# A nanobody interface on a HigB family toxin

The surface under review spans several strands of the target, the loops beside them and the start of a helix, mixing exposed hydrophobic side chains with charged ones. The target is a type II toxin-antitoxin system HigB family toxin from Rhodospirillales, possibly one domain of it, and the binder is a 126-residue nanobody. All structures and binding effects here are computed, not measured.

Target sequence: MRIIARKVLVDFWSRHPETEKPLKAWFDRTRKAHWQSPQDVLDVFGTAKIINAERIRFKIHGNDYRLIVAFRFDVQIAWIKFVGTHAQYDKIDAKTVDKF

Starting binder: QVQLVESGGGLVQAGGSLRLSCAVSGRTSSTYQNGWFRQAPGKEREFVAGIYVRNGIPYVADSAKGRFTISRDNAKNSVYLQMDSLKPEDTALYYCAAYVPTPYRGLGGPPSHYYWGQGTQVTVSS

Residues are numbered sequentially along each chain, not by an antibody scheme. Each round edits the reference, meaning the best design so far, and is compared with it.

## CDR2 and the base of CDR3

In round 1, the predicted affinity class for Tyr59Phe is unaltered. Binder Tyr59, in CDR2, rests against target Pro38 and Ile50. Phenylalanine keeps the Pro38 contact but gives up Ile50, while binder Pro110 loses target Arg72. The hydroxyl appears dispensable, but removing it brings no gain, so tyrosine stays.

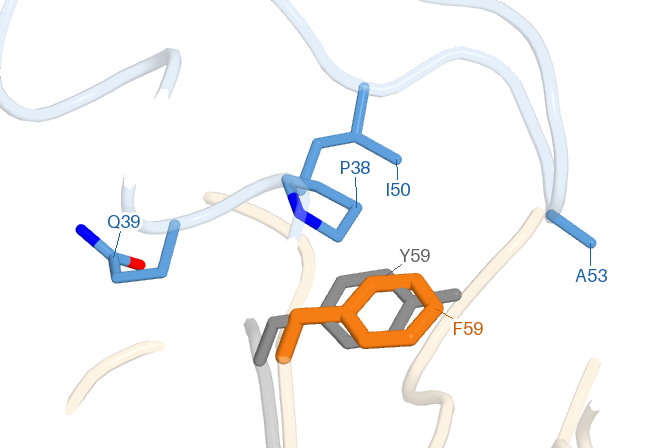
Tyr59Phe, with the old side chain in gray, the new one in orange and target Pro38, Gln39, Ile50 and Ala53 in blue. Dashes in these pictures mark polar contacts in a single prediction; the discussion ignores those that don't recur across predictions.

In round 2, the binder with Tyr99Arg is predicted to underperform the reference. Tyr99, early in CDR3, lies against target Ala53 and Glu54 and hydrogen-bonds to the glutamate. Arginine might seem a natural partner for that acid, yet the variant has no reliable placement and is dropped. Perhaps a flexible, charged chain cannot replace the ring's flat surface.

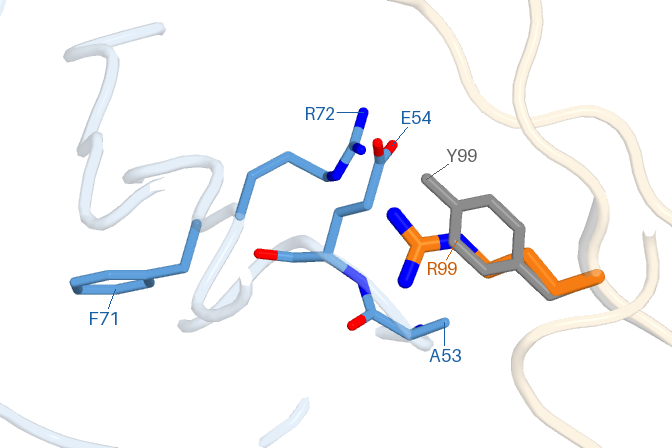
Tyr99Arg laid onto the earlier design's pose, with target Ala53, Glu54, Phe71 and Arg72.

## CDR3 along the target's strands

In round 3, adding Gly108Ser + Gly109Pro should make predicted binding tighter. Both CDR3 glycines only graze target Trp79 and Lys81. Ser108 remains marginal, but Pro109 settles against both residues, and the backbone of binder Leu107 gains a hydrogen bond to Trp79. Binder Pro110 loses target Arg72. Replacing glycines may steady the loop while proline adds nonpolar surface, though neither edit is tested alone. The pair enters the reference.

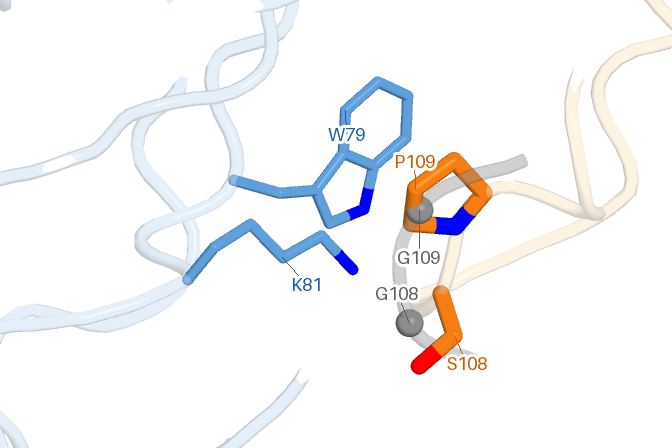
Gly108Ser + Gly109Pro beside target Trp79 and Lys81.

Round 4 turns to Ser112Lys, which is predicted to hurt binding badly. Ser112 in CDR3 hydrogen-bonds to target Glu54 in the starting design and only brushes it in the reference. With lysine, the complex cannot be modelled with confidence. Crowding or repulsion from target Arg55 and Lys95 is possible, but the contacts do not establish a cause. Serine stays.

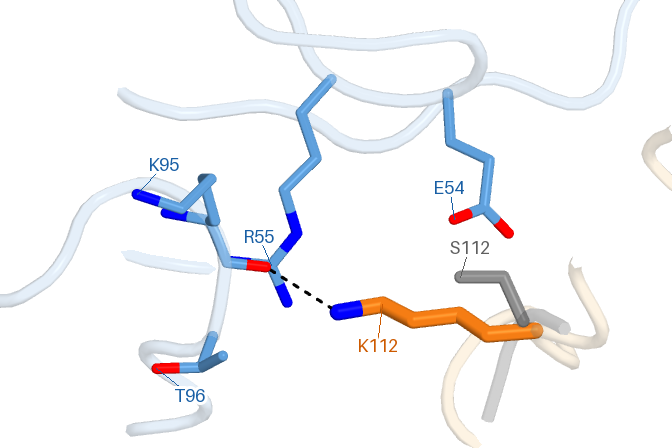
Ser112Lys with target Glu54, Arg55, Lys95 and Thr96.

Per the model, round 5's Tyr99Lys probably impairs recognition of the target severely. It removes the ring that covers target Ala53 and Glu54, along with its hydrogen bond, and no dependable arrangement emerges. As with arginine, a positive charge seems a poor exchange for that packing. The reference keeps Tyr99.

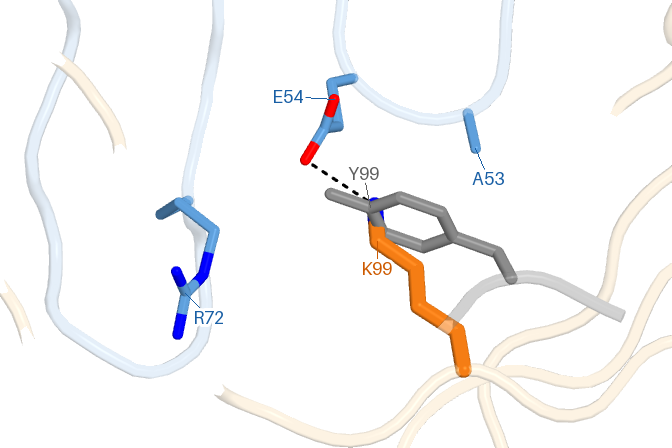
Tyr99Lys with target Ala53, Glu54 and Arg72.

In round 6, the predicted affinity class for Leu107Ile is unchanged. This CDR3 residue holds target Trp79 through a backbone hydrogen bond, which isoleucine preserves while adding a contact with target Ile4. The extra hydrophobic contact brings no evident benefit, and the edit is not kept.

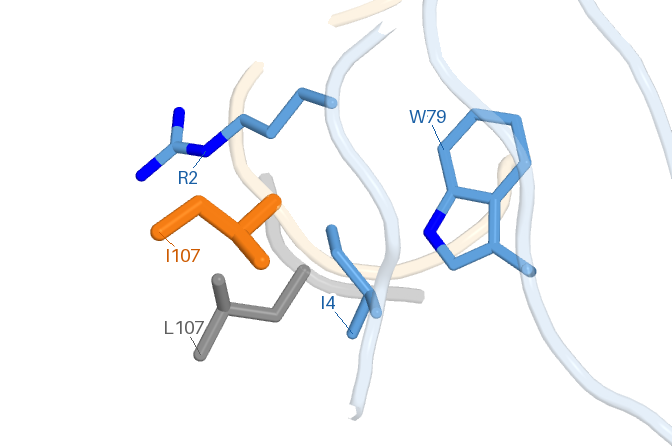
Leu107Ile with target Arg2, Ile4 and Trp79.

## The CDR2 contact and the length of CDR3

In round 7, the binder with Tyr59Asp + Leu107Phe is predicted to fall far below the reference. The pair replaces the ring against target Pro38 and Ile50 with a small acid and enlarges the residue whose backbone binds target Trp79. The placement becomes uncertain. A carboxylate should suit that nonpolar patch poorly, but the phenylalanine may also contribute. Neither is kept.

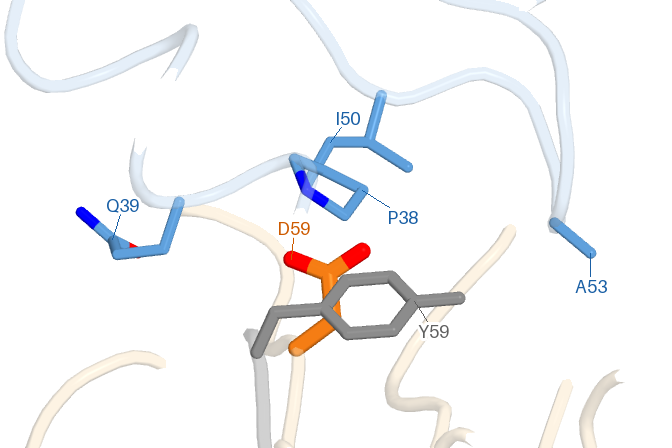
The Tyr59Asp edit with target Pro38, Gln39, Ile50 and Ala53.

In round 8, adding Tyr104Thr + Ser108Thr should make no real difference to predicted binding. Tyr104 in CDR3 leans on target Ile77 and Trp79, and threonine retains only Trp79. Thr108, like serine, hardly reaches that tryptophan. A large aromatic side chain therefore seems unnecessary at 104. The reference stands.

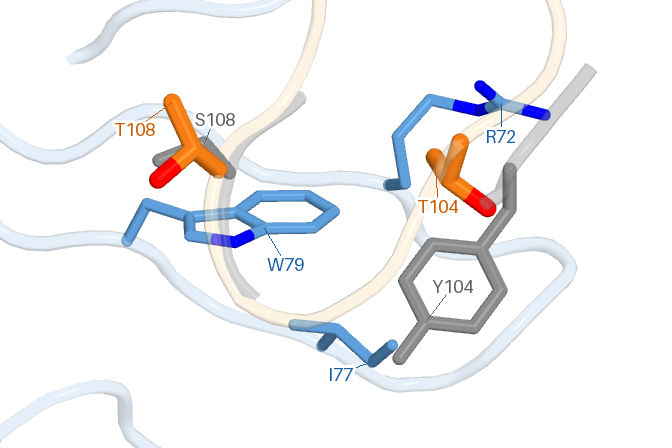
Tyr104Thr + Ser108Thr with target Arg72, Ile77 and Trp79.

Round 9 brings Tyr99Phe + Gly106Asn, which is not expected to change binding. Phe99 still covers target Ala53 and Glu54, without the hydrogen bond, and Asn106 loses glycine's faint contact with target Trp79. Elsewhere, binder Tyr32 gains a hydrogen bond to the target's Phe73 backbone, and binder Glu44 no longer sits near the like charge of target Asp93. The ring at 99 seems to matter more than its hydroxyl, although these gains could mask a cost. The pair is not adopted.

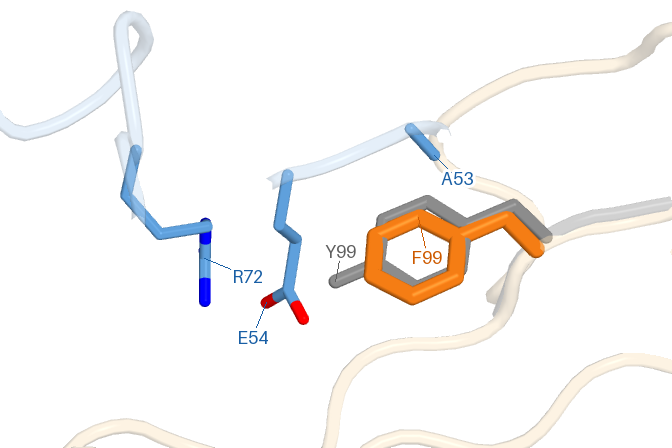
The Tyr99Phe edit with target Ala53, Glu54 and Arg72.

Per the model, round 10's Tyr99Leu + Tyr114Arg probably weakens recognition greatly. Both CDR3 tyrosines meet the same target loop: Tyr99 at Ala53 and Glu54, and Tyr114 at Asn52 and Ala53, with a hydrogen bond to the Ala53 backbone. Without them, no trustworthy complex is predicted. The loop may need aromatic cover, but the two edits' effects cannot be separated. Both tyrosines stay.

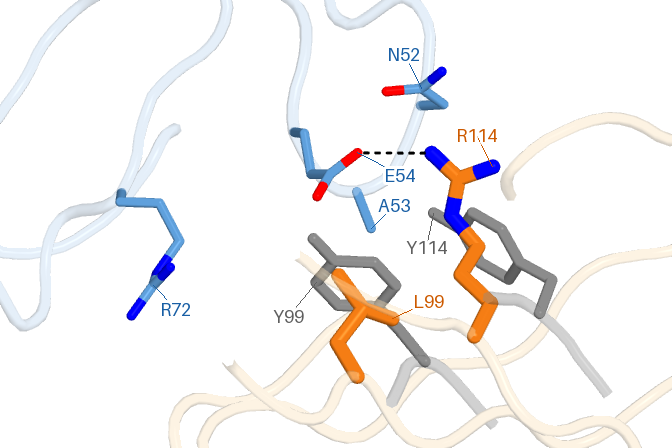
Tyr99Leu + Tyr114Arg with target Asn52, Ala53, Glu54 and Arg72.

## CDR3 around target Trp79 and Arg72

In round 11, the predicted affinity class for Tyr104Ile is improved. Where tyrosine meets target Ile77 and Trp79, isoleucine meets Arg72, Val75 and Trp79, and binder Leu107 gains a contact with target Arg2. A compact hydrophobic branch seems to fit this patch better than the ring, and offers more nonpolar surface than the threonine of round 8. Ile104 joins the reference.

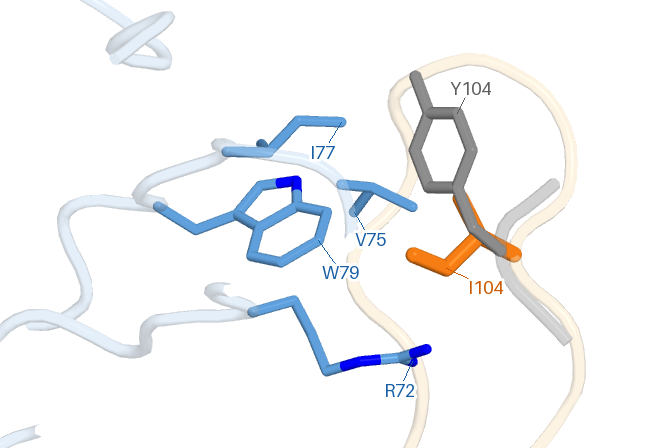
Tyr104Ile with target Arg72, Val75, Ile77 and Trp79.

In round 12, the binder with Leu107Ile + Tyr114Leu is predicted to underperform the reference by a wide margin. Leu107 now touches target Arg2 and Ile4 besides bonding to Trp79, while Tyr114 holds target Asn52 and Ala53. The variant has no convincing docked position and is discarded. Because Ile107 is tolerated in round 6, suspicion falls on losing Tyr114, though the reference has since changed.

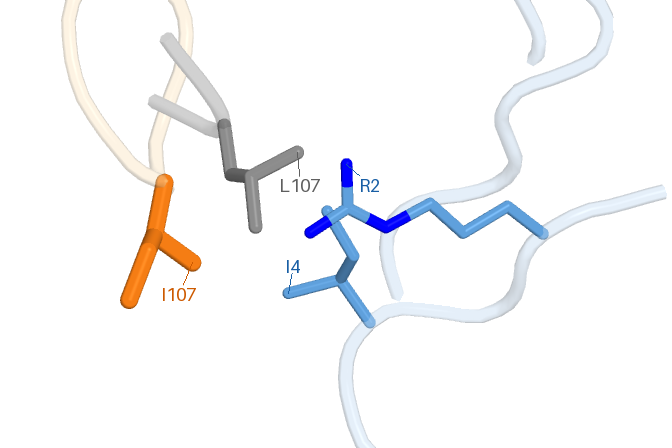
The Leu107Ile edit with target Arg2 and Ile4.

In round 13, adding Leu107Gly should leave predicted binding about the same. The side-chain contacts with target Arg2 and Ile4 disappear, but the backbone hydrogen bond to Trp79 survives. This suggests that position 107 contributes mainly through its main chain. Leucine remains in the reference.

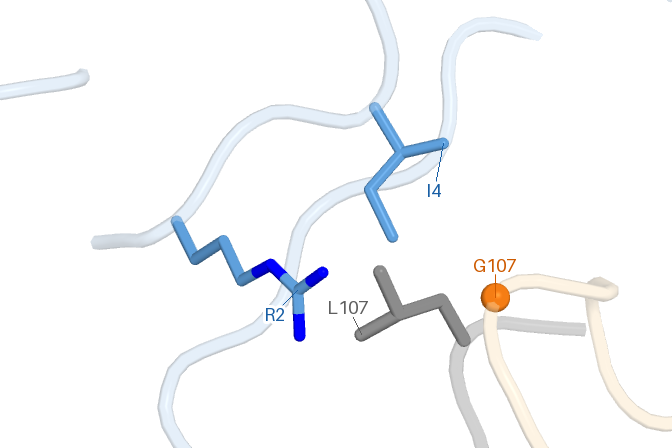
Leu107Gly with target Arg2 and Ile4.

Round 14 concerns Pro101Gln, which is predicted to have no appreciable effect on binding. Pro101 in CDR3 sits against target Arg72, and glutamine does the same. That contact apparently does not depend on proline's rigid ring. The edit is not carried forward.

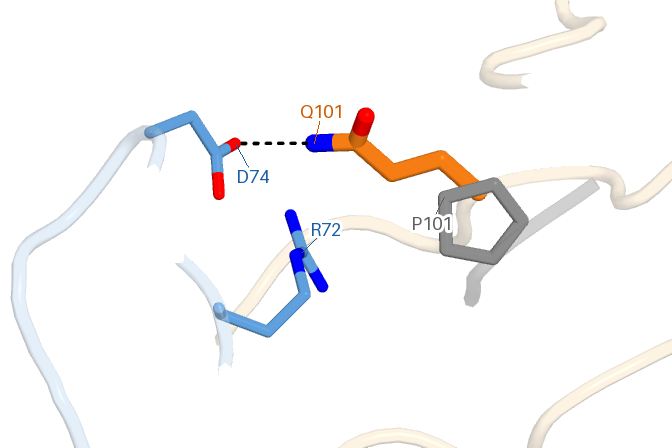
Pro101Gln with target Arg72 and Asp74.

## CDR1 and CDR2 around target Pro38

Per the model, round 15's Tyr52Leu probably enhances recognition greatly. In CDR2, leucine contacts target Ser37 and Pro38 just as tyrosine does, so the changes lie elsewhere. Binder Tyr32 gains target Arg72 and a hydrogen bond to the Phe73 backbone, and binder Arg54 reaches target Asp74. Binder Gln33 and Ser112 lose their hydrogen bonds to target Ala53 and Glu54, respectively, and binder Leu107 leaves target Arg2. The smaller side chain may let CDR1 and CDR2 seat better, although the contacts alone do not explain so large a gain. Leu52 enters the reference.

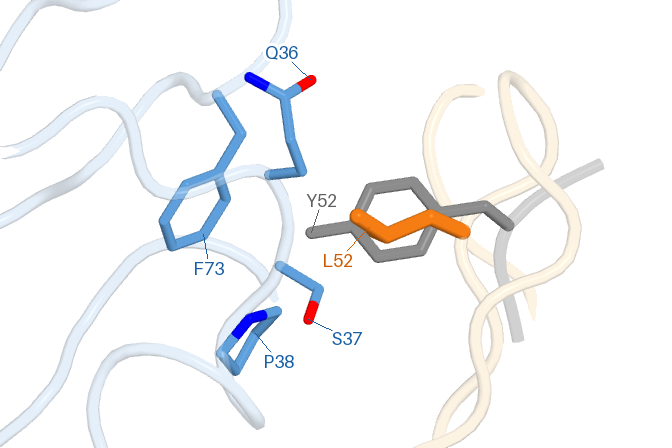
Tyr52Leu with target Gln36, Ser37, Pro38 and Phe73.

In round 16, the predicted affinity class for Tyr32Ile + Tyr59Asp is severely compromised. Tyr32 in CDR1 lies against target Arg72 and Asp74 and bonds to the Phe73 backbone, while Tyr59 covers target Pro38 and Ile50. With both replaced, the binder's position is unresolved. Asp59 also features in round 7's large drop, so this result cannot show that Tyr32 is essential. Neither edit is kept.

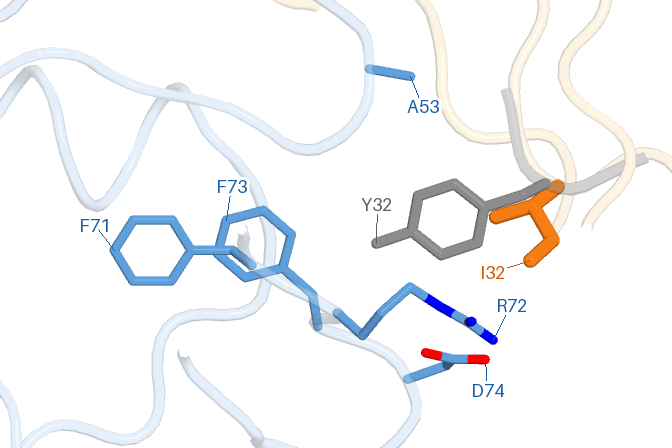
The Tyr32Ile edit laid onto the earlier design's pose, with target Ala53, Phe71, Arg72, Phe73 and Asp74.

In round 17, the binder with Tyr59Arg is predicted to trail the reference by far. Arginine abandons target Pro38 and Ile50 for Gln39 and a salt bridge with Asp40, and the binder shifts. Binder Tyr32 trades its Arg72 contact and Phe73 hydrogen bond for packing against target Phe73 and a bond to the Gln36 backbone. Binder Phe47 gains target Gln39, while binder Gln33 loses target Ala53. The salt bridge apparently cannot repay the lost packing and displacement, so Tyr59 stays.

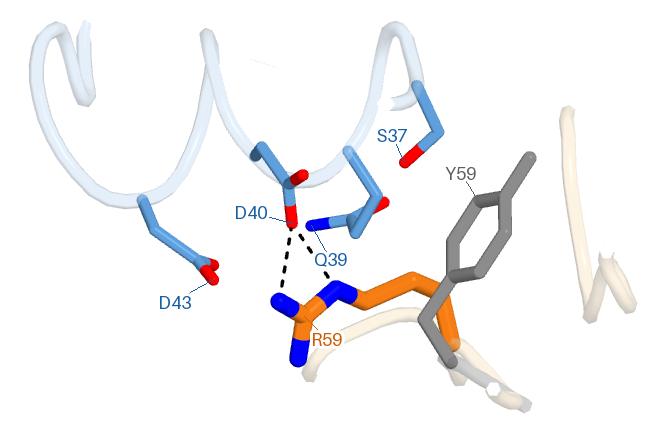
Tyr59Arg with the old binder laid onto the new pose, showing target Ser37, Gln39, Asp40 and Asp43.

## The interface as a whole

The best design is that of round 15, carrying Tyr52Leu + Tyr104Ile + Gly108Ser + Gly109Pro. It is predicted to bind far better than the start, with a confidently modelled interface.

Final binder: QVQLVESGGGLVQAGGSLRLSCAVSGRTSSTYQNGWFRQAPGKEREFVAGILVRNGIPYVADSAKGRFTISRDNAKNSVYLQMDSLKPEDTALYYCAAYVPTPIRGLSPPPSHYYWGQGTQVTVSS

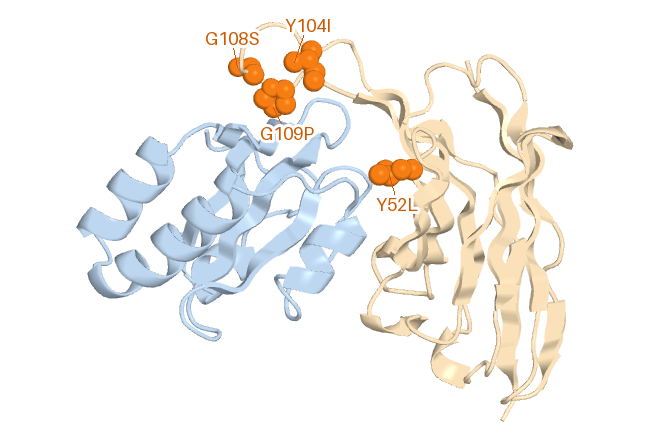
The final complex, with the target in pale blue, the binder in pale orange and the side chains that differ from the start as orange spheres.

The predictions favor medium-sized hydrophobic side chains at binder position 52, against target Ser37 and Pro38, and at 104, against target Arg72, Val75 and Trp79. They also favor Ser108 with Pro109, a pairing that brings the proline and the backbone of 107 onto target Trp79. Binder positions 101 and 107 tolerate some side-chain variation.

Aromatic rings are favored at binder position 59, over target Pro38, and at 99, over target Ala53 and Glu54. Tyr32 and Tyr114, which hydrogen-bond to the target's backbone, are worth retaining, though each is replaced only alongside another edit. Binder framework residues Phe37, Phe47 and Glu44 meet target Asn52, Ile50 and Lys95, respectively, but remain untested.

Above all, the predictions argue against introducing charge at the rings or beside target Glu54. Arginine at 59, arginine or lysine at 99 and lysine at 112 each weaken modelled binding despite nearby target acids, and both variants with Asp59 fare poorly. On this surface, the predictions favor well-fitted nonpolar packing supported by backbone hydrogen bonds.